Mutating an antibody against an archaeal GIY-YIG nuclease family protein

The target is a GIY-YIG nuclease family protein from Archaea, possibly a single domain of it.

Target sequence: MEKDEIIKEIENRVNSAKEKKYTIWTIGITDNLKRRKKEHDNPKHWKDWKADTEEIARNVEKHFLDKRMKGDTGGGDTPNYVYIF

Starting antibody Fv: VH: EVQLVESGGGLVQPGGSLRLSCAASGFTSDIDHGHWVRQAPGKGLEWVASIFIDLGYTSYADSVKGRFTISADTSKNTAYLQMNSLRAEDTAVYYCAREQYRIIGLSYYPAGMDYWGQGTLVTVSS VL: DIQMTQSPSSLSASVGDRVTITCRASQSIYDRLAWYQQKPGKAPKLLIYSASTLQSGVPSRFSGSRSGTDFTLTISSLQPEDFATYYCQQINDIPLTFGQGTKVEIK

The two are predicted to dock like this:
């Protein structure tokens, strides 16, 4: 997916929640969705997207960190997946 | 003890350039967000630019975008502000600041600018 | 951008007075607000983050509270060292905007 497509999808998911605020969500990027989801104890509200490039994934992460979403520690090596939870 | 020391301020003509440095010491390997905040004489605080130290993500105020570049050298524990095409309205004391994010579990949260340098004066005048 | 409207711009008070400073955000910032103290010729000092959490080493006479988009800094009993300018800052969204400041002066 392209950057703007993933951003719109994340915005739609944030706005569909009961509390429409970025600050309750965690954003991260990874090269391994199963490993990362398990490291977070399989969060109930997990959603992910595959970016076309690592650069796109990083730009999406930056966009939402600028909106002060919670960040995620231990980022991946060559990540092209974006996730929130 | 955590310390931030700015340097590189001075008098410069309009259209000129300066490079500010912010040397940091005593920091741990915590998640860290570097900031530059300026204060014009007799005025309030204005956020200028930020960098996620380890991620390299940068952000700029509209008033400086395209003219200023923030960077960091983690091997020297130093952040920089390259200021180009300087204008009279850029005259201010420039503070570097660090925001150590609070970590809970695997997530990190913004917690405000908890460390500040002493400031360095930039004067842009003919 | 999120605008922070701080009031009053200045106030005069005596040692021992209760001082209240207010900051209003132009949109919801939740509890993502910091308060800073700045003395003349010095850098700002973080007093409070997350609207109401005291920074380490800050005296307990300082407190912060939130009601919706309205935030309050209270000094319960003003001391001589508290005469300074106080700034709020929203830390919810880039750009990280400050209020215009409140100068607390000796009456």
């Amino acid at each position: 997916m392209e950057k703007d497509e993933i951003i719109k999808e994340i915005e739609n998911r944030v706005n569909s929640a009961k509390e429409k605020k970025y600050t309750i969500w965690t954003i991260g990027i990874t090269d391994n969705l199963k490993r990362r989801k398990k490291e977070h104890d399989n969060p109930k509200h997990w959603k992910d997207w595959k970016a076309d490039t690592e650069e796109i994934a990083r730009n999406v992460e930056k966009h939402f960190l600028d909106k002060r979403m919670k960040g995620d520690t231990g980022g991946g090596d060559t990540p092209n997946y974006v996730y929130i939870f | 003890e955590v310390q931030l020391v700015e340097s590189g301020g001075g008098l410069v003509q309009p259209g000129g350039s300066l490079r500010l440095s912010c040397a940091a010491s005593g920091f741990t390997s915590d998640i860290d967000h570097g900031h530059w905040v300026r204060q014009a004489p007799g005025k309030g605080l204005e956020w200028v630019a930020s960098i996620f130290i380890d991620l390299g993500y940068t952000s700029y105020a509209d008033s400086v975008k395209g003219r200023f570049t923030i960077s960091a050298d983690t091997s020297k524990n130093t952040a920089y502000l390259q200021m180009n095409s300087l204008r009279a309205e850029d005259t201010a004391v420039y503070y570097c600041a660090r925001e150590q994010y609070r970590i809970i579990g695997l997530s990190y949260y913004p917690a405000g600018m908890d460390y500040w340098g002493q400031g360095t004066l930039v004067t842009v005048s003919s | 951008d999120i605008q922070m409207t701080q009031s009053p711009s200045s106030l005069s008070a005596s040692v021992g007075d209760r001082v209240t400073i207010t900051c209003r955000a132009s949109q919801s910032i939740y509890d993502r607000l910091a308060w800073y103290q700045q003395k003349p010729g010095k850098a700002p000092k973080l007093l409070i983050y997350s609207a109401s959490t005291l920074q380490s080493g800050v005296p307990s006479r300082f407190s912060g509270s939130r009601s919706g988009t309205d935030f309050t800094l209270t000094i319960s009993s003003l001391q001589p060292e508290d005469f300074a300018t106080y700034y709020c800052q929203q830390i919810n969204d880039i750009p990280l905007t400050f209020g215009q400041g409140t100068k607390v002066e000796i009456k």

The site includes a helix bearing target K62, L65 and D66, a loop bearing R68, a strand from K70 to D72, and a patch around K21 and T23. Antibody residues are marked heavy or light and numbered sequentially along each chain. All structures and outcomes come from computer predictions, not measurements. Each mutant is compared with the reference, the best design so far.

Problem: Is heavy I103A, in CDR-H3, worth making?

Solution: Not for binding; little change is expected. The isoleucine has no steady target contact to lose, although the mutant's own pose is uncertain. The reference stays.

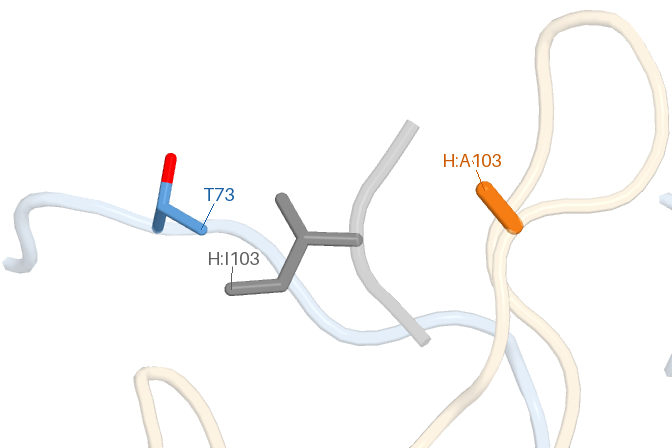
Heavy I103A is overlaid on the reference pose near target T73, with the old side chain gray, the new one orange and the target blue. Here and below, any dashes link polar atoms that lie close in one sampled model; the text goes by what most predictions agree on, which may be fewer bonds.

Problem: Does light L96Y, in CDR-L3, reduce affinity?

Solution: Yes, predicted affinity decreases. The leucine rests against target R68. A bulkier tyrosine may crowd that spot, but the mutant cannot be placed reliably enough to tell. Leucine stays.

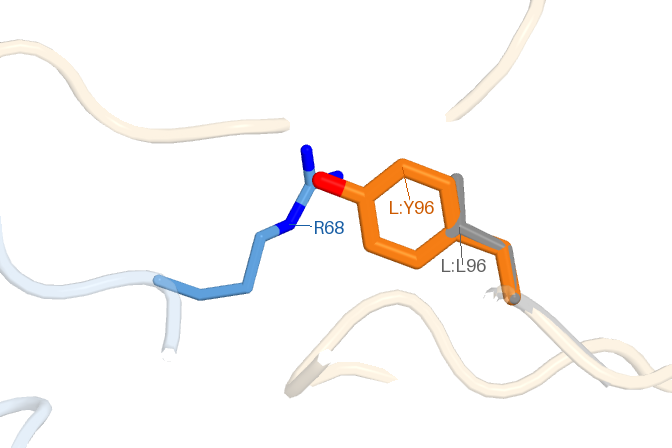
Light L96Y is overlaid on the reference pose beside target R68.

Problem: Do heavy Y57T in CDR-H2 and heavy Y109F in CDR-H3 hurt binding?

Solution: No, they are predicted to help greatly, and both enter the reference. Heavy Y57 lies against target R58, E61, K62 and L65, hydrogen bonding to E61; the smaller threonine bonds to D66 instead. Either ring at heavy 109 contacts target K70.

The pose shifts: heavy F52 moves from target L65 to D66, and heavy D54 gains a salt bridge to target K62. Hydrogen bonds from heavy T58 to target K62 and heavy S59 to target D66 disappear. The new seating may explain the gain, but neither mutation is tested alone.

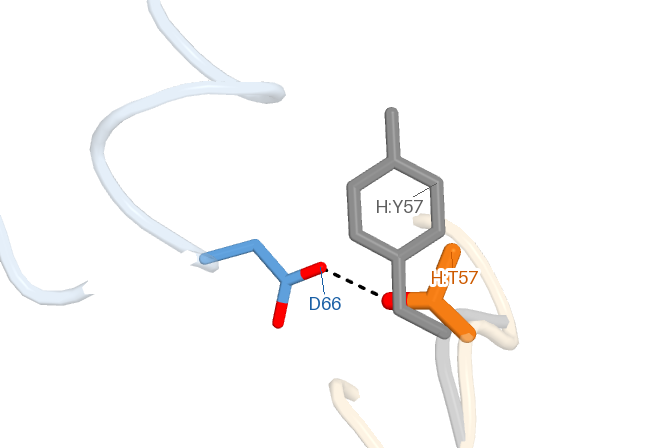
Heavy Y57T appears beside target D66, with the old binder overlaid on the new pose.

Problem: Do heavy E99Q in CDR-H3 and light R32E in CDR-L1 improve binding?

Solution: No, predicted binding is far worse, and both are dropped. In the reference, heavy E99 forms a salt bridge with target R68, while light R32 touches target T23 and bonds to its backbone. Glutamine lacks the charge for that bridge, and glutamate cannot donate arginine's hydrogen bonds. Either could matter, and the mutant has no dependable pose.

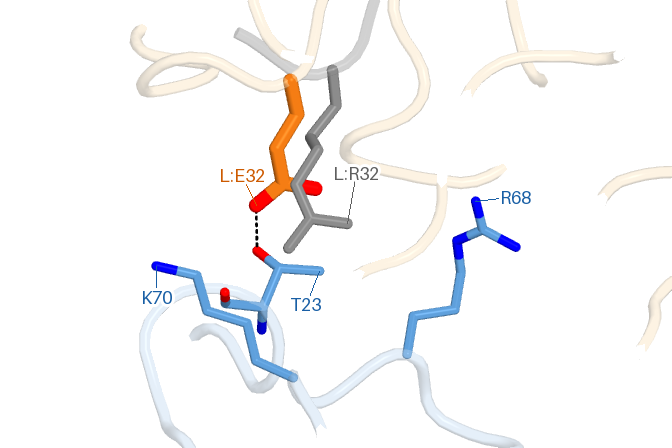
Light R32E is shown with target T23, R68 and K70.

Problem: If we make heavy D32G and H33F, in CDR-H1, do we lose affinity?

Solution: No, we gain predicted affinity, and both carry forward. Heavy H33 only grazes target L65, D66 and R68, whereas phenylalanine packs against D66 and R68, plausibly along their side-chain carbons. Heavy 32 has no steady contact either way, though glycine might help the loop adjust, so the credit belongs to the pair.

Elsewhere, target L65 gains heavy F52 and loses heavy Y108. Light R32 bonds to the backbone of target R68, bringing like charges close.

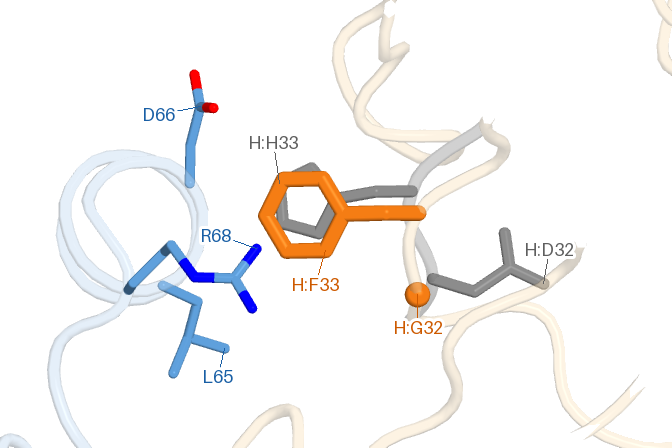
Heavy H33F and D32G are shown with target L65, D66 and R68.

Problem: For binding, is heavy Y101F, in CDR-H3, an upgrade or a downgrade?

Solution: A predicted upgrade, and it joins the reference. Removing the hydroxyl costs a hydrogen bond to the backbone of target L65, but the ring still meets that leucine, and heavy Y108 regains contact with it. Nonpolar packing seems to suit this spot better than the polar bond.

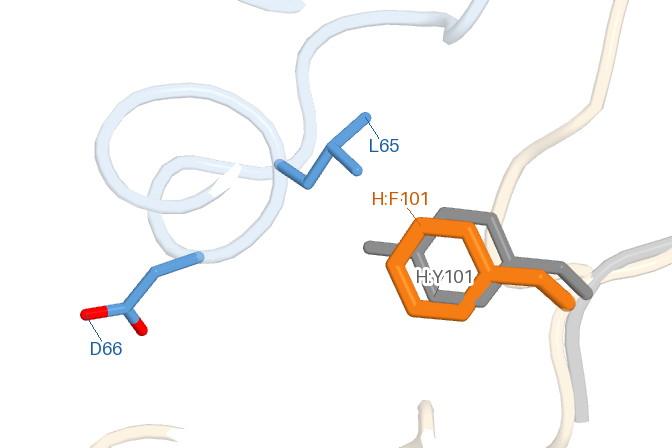
Heavy Y101F is shown with target L65 and D66.

Problem: Are heavy Y108D in CDR-H3 and light R32K in CDR-L1 worth making?

Solution: Probably not; binding is predicted to fall sharply. Aspartate keeps the backbone hydrogen bond to target G71 but loses the ring's packing against L65 and D72. Lysine only brushes target T23 and K70, without arginine's hydrogen bonds, and light Y30 leaves target K21. This mutant cannot apportion the damage, and neither mutation is kept.

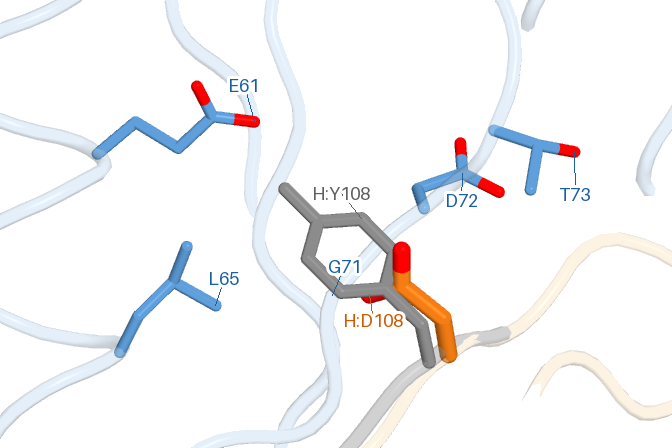
Heavy Y108D is shown with target E61, L65, G71, D72 and T73.

Problem: Does heavy F52V, in CDR-H2, reduce affinity?

Solution: Yes, computed affinity drops steeply, so phenylalanine stays. Its ring covers target L65 and D66. Valine is also hydrophobic but probably too short to do the same, though no trustworthy pose confirms this.

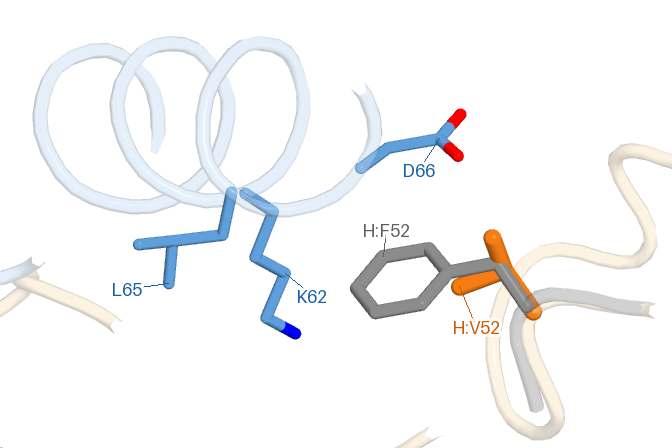
Heavy F52V is overlaid on the reference pose near target K62, L65 and D66.

Problem: Does heavy S107I, in CDR-H3, hurt binding?

Solution: No, modelled binding is essentially unchanged. Serine sits against target K70, while isoleucine skims T26, H40, K70, G71 and D72. Heavy Y108 also picks up target T73. Such glancing contacts apparently add little, and serine stays.

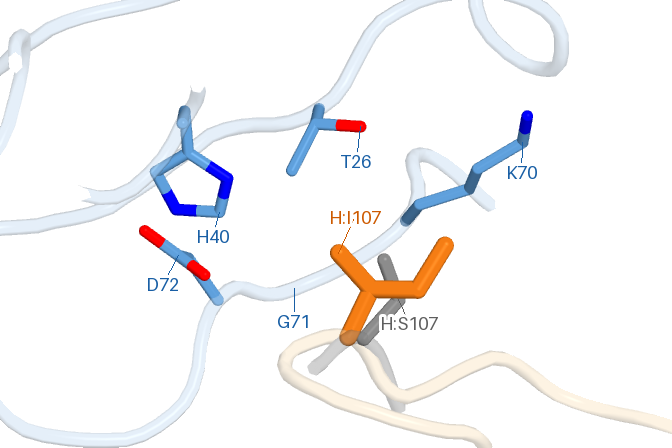
Heavy S107I is shown with target T26, H40, K70, G71 and D72.

Problem: Does light D93E, in CDR-L3, improve binding?

Solution: No, it is predicted to be roughly neutral. Either acid forms a salt bridge with target K21, whose flexible side chain presumably accommodates the extra length. The reference is unchanged.

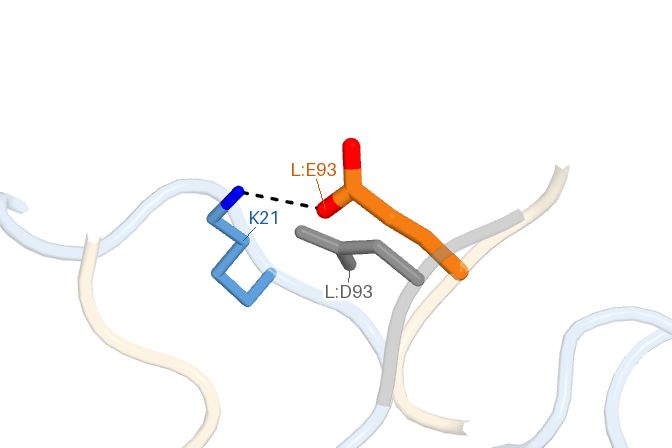
Light D93E is shown with target K21.

Problem: If we make heavy D54W in CDR-H2 and light R32T in CDR-L1, do we lose affinity?

Solution: No, predicted affinity holds about level. Tryptophan keeps contact with target K62 but forfeits the salt bridge, and heavy T57 stops packing against target D66. Light T32 still touches target T23, shedding both arginine's bonds to the target backbone and its like-charge approach to R68. Gains and losses may cancel. Neither mutation is adopted.

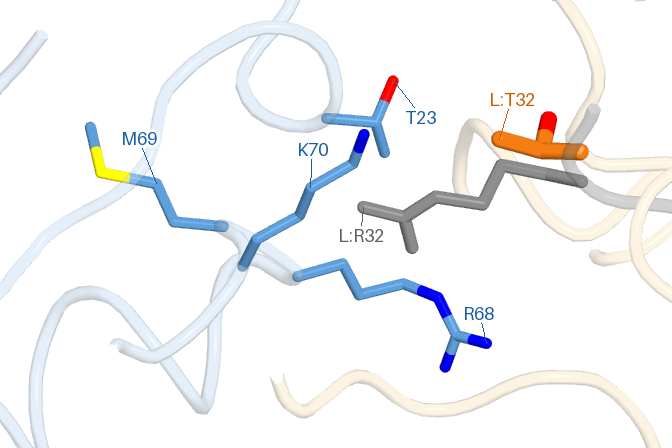
Light R32T is shown with target T23, R68, M69 and K70.

Problem: Are heavy Y108F and P110I, in CDR-H3, an upgrade or a downgrade?

Solution: A large predicted downgrade, and both are discarded. Phenylalanine retains target G71 and D72 but trades L65 for T73, while isoleucine, like proline, contacts target R68. Heavy L106 gains target E39, and the charge of light R32 no longer sits close to target R68. These modest changes do not readily explain the loss; the missing hydroxyl or the loss of proline's rigidity might.

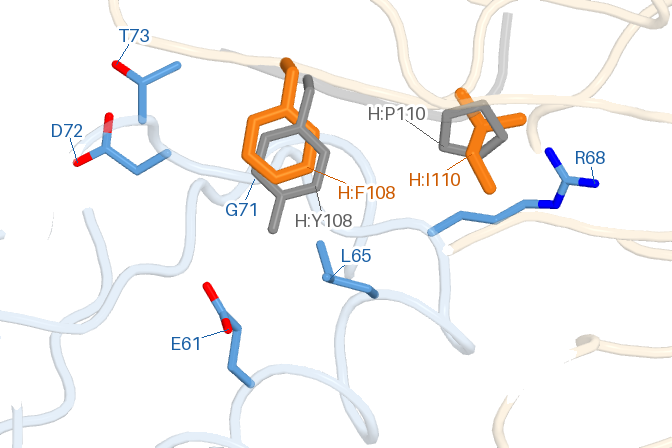
Heavy Y108F and P110I are shown with target E61, L65, R68, G71, D72 and T73.

Problem: Is heavy Y108D worth making alone?

Solution: Probably not; a large loss of binding is predicted, so tyrosine stays. This mutation is thus damaging even without light R32K. The pose is unresolved, but replacing a ring that lies against target L65, G71 and D72 probably sacrifices packing and puts a negative charge near acidic D72.

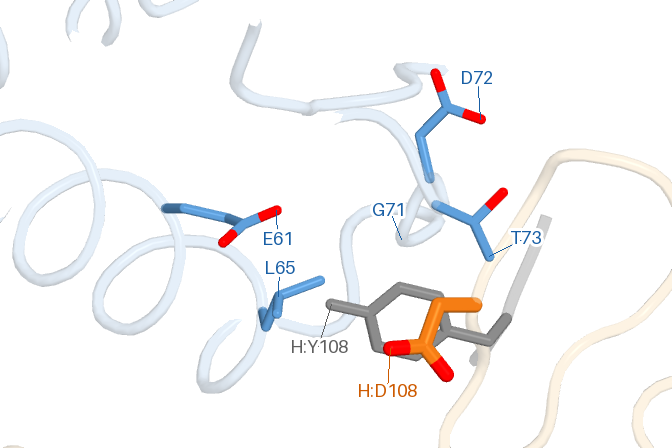
Heavy Y108D appears with target E61, L65, G71, D72 and T73.

Problem: Does light I91V, in CDR-L3, reduce affinity?

Solution: No, predicted affinity increases, and valine enters the reference. Both residues hydrogen bond to target R68 through their backbone, so that contact does not explain the gain. Heavy I31 newly meets target L65, suggesting that the smaller side chain lets the interface settle differently.

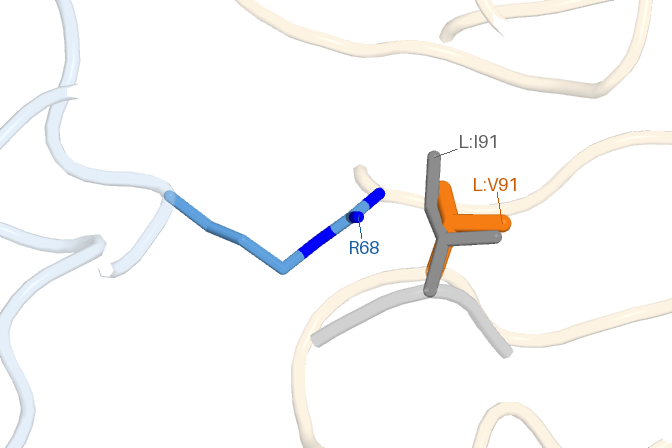
Light I91V is shown with target R68.

Problem: Do light Y30K in CDR-L1 and light V91W in CDR-L3 hurt binding?

Solution: Yes, predicted binding suffers badly, and neither is kept. Light Y30 hydrogen bonds to target E19 and leans on I24. Lysine may lose that packing, and tryptophan may overfill the space near target R68. With paired mutations and no reliable pose, the cause remains open.

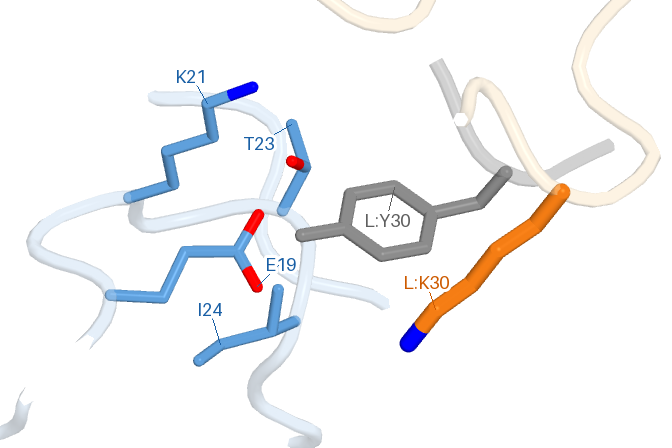
Light Y30K is shown with target E19, K21, T23 and I24.

The best design overall carries heavy D32G, H33F, Y57T, Y101F and Y109F with light I91V. Its interface is confidently modelled, and it is predicted to bind far better than the start.

Final sequence: VH: EVQLVESGGGLVQPGGSLRLSCAASGFTSDIGFGHWVRQAPGKGLEWVASIFIDLGTTSYADSVKGRFTISADTSKNTAYLQMNSLRAEDTAVYYCAREQFRIIGLSYFPAGMDYWGQGTLVTVSS VL: DIQMTQSPSSLSASVGDRVTITCRASQSIYDRLAWYQQKPGKAPKLLIYSASTLQSGVPSRFSGSRSGTDFTLTISSLQPEDFATYYCQQVNDIPLTFGQGTKVEIK

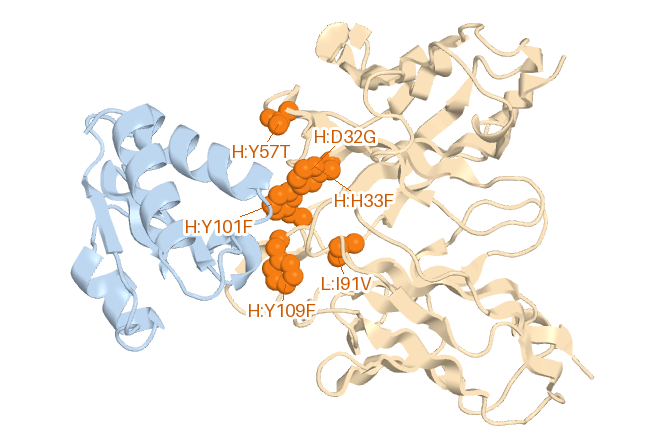
The final complex shows the target in pale blue and the binder in pale orange, with side chains changed from the start as orange spheres.

For this target, the predictions favor aromatic packing around L65, D66 and R68, supplied by phenylalanines at heavy 33, 52 and 101, with a small polar threonine at heavy 57 bonding to target D66. Support for heavy F33 and T57 comes only from paired mutations. Along the target strand, they favor tyrosine at heavy 108, whose backbone pairs with target G71 while its ring reaches L65. Around target R68, the preferred arrangement is acidic heavy E99 with heavy P110 and modest aliphatic side chains at light 91 and 96.

The substitutions tried at heavy 103, heavy 107 and light 93 make little predicted difference. The predictions argue against shrinking heavy F52, making heavy 108 acidic or putting tyrosine at light 96. Less certainly, they also disfavor neutralizing heavy E99, replacing heavy P110 or light Y30, and adding bulk at light 91.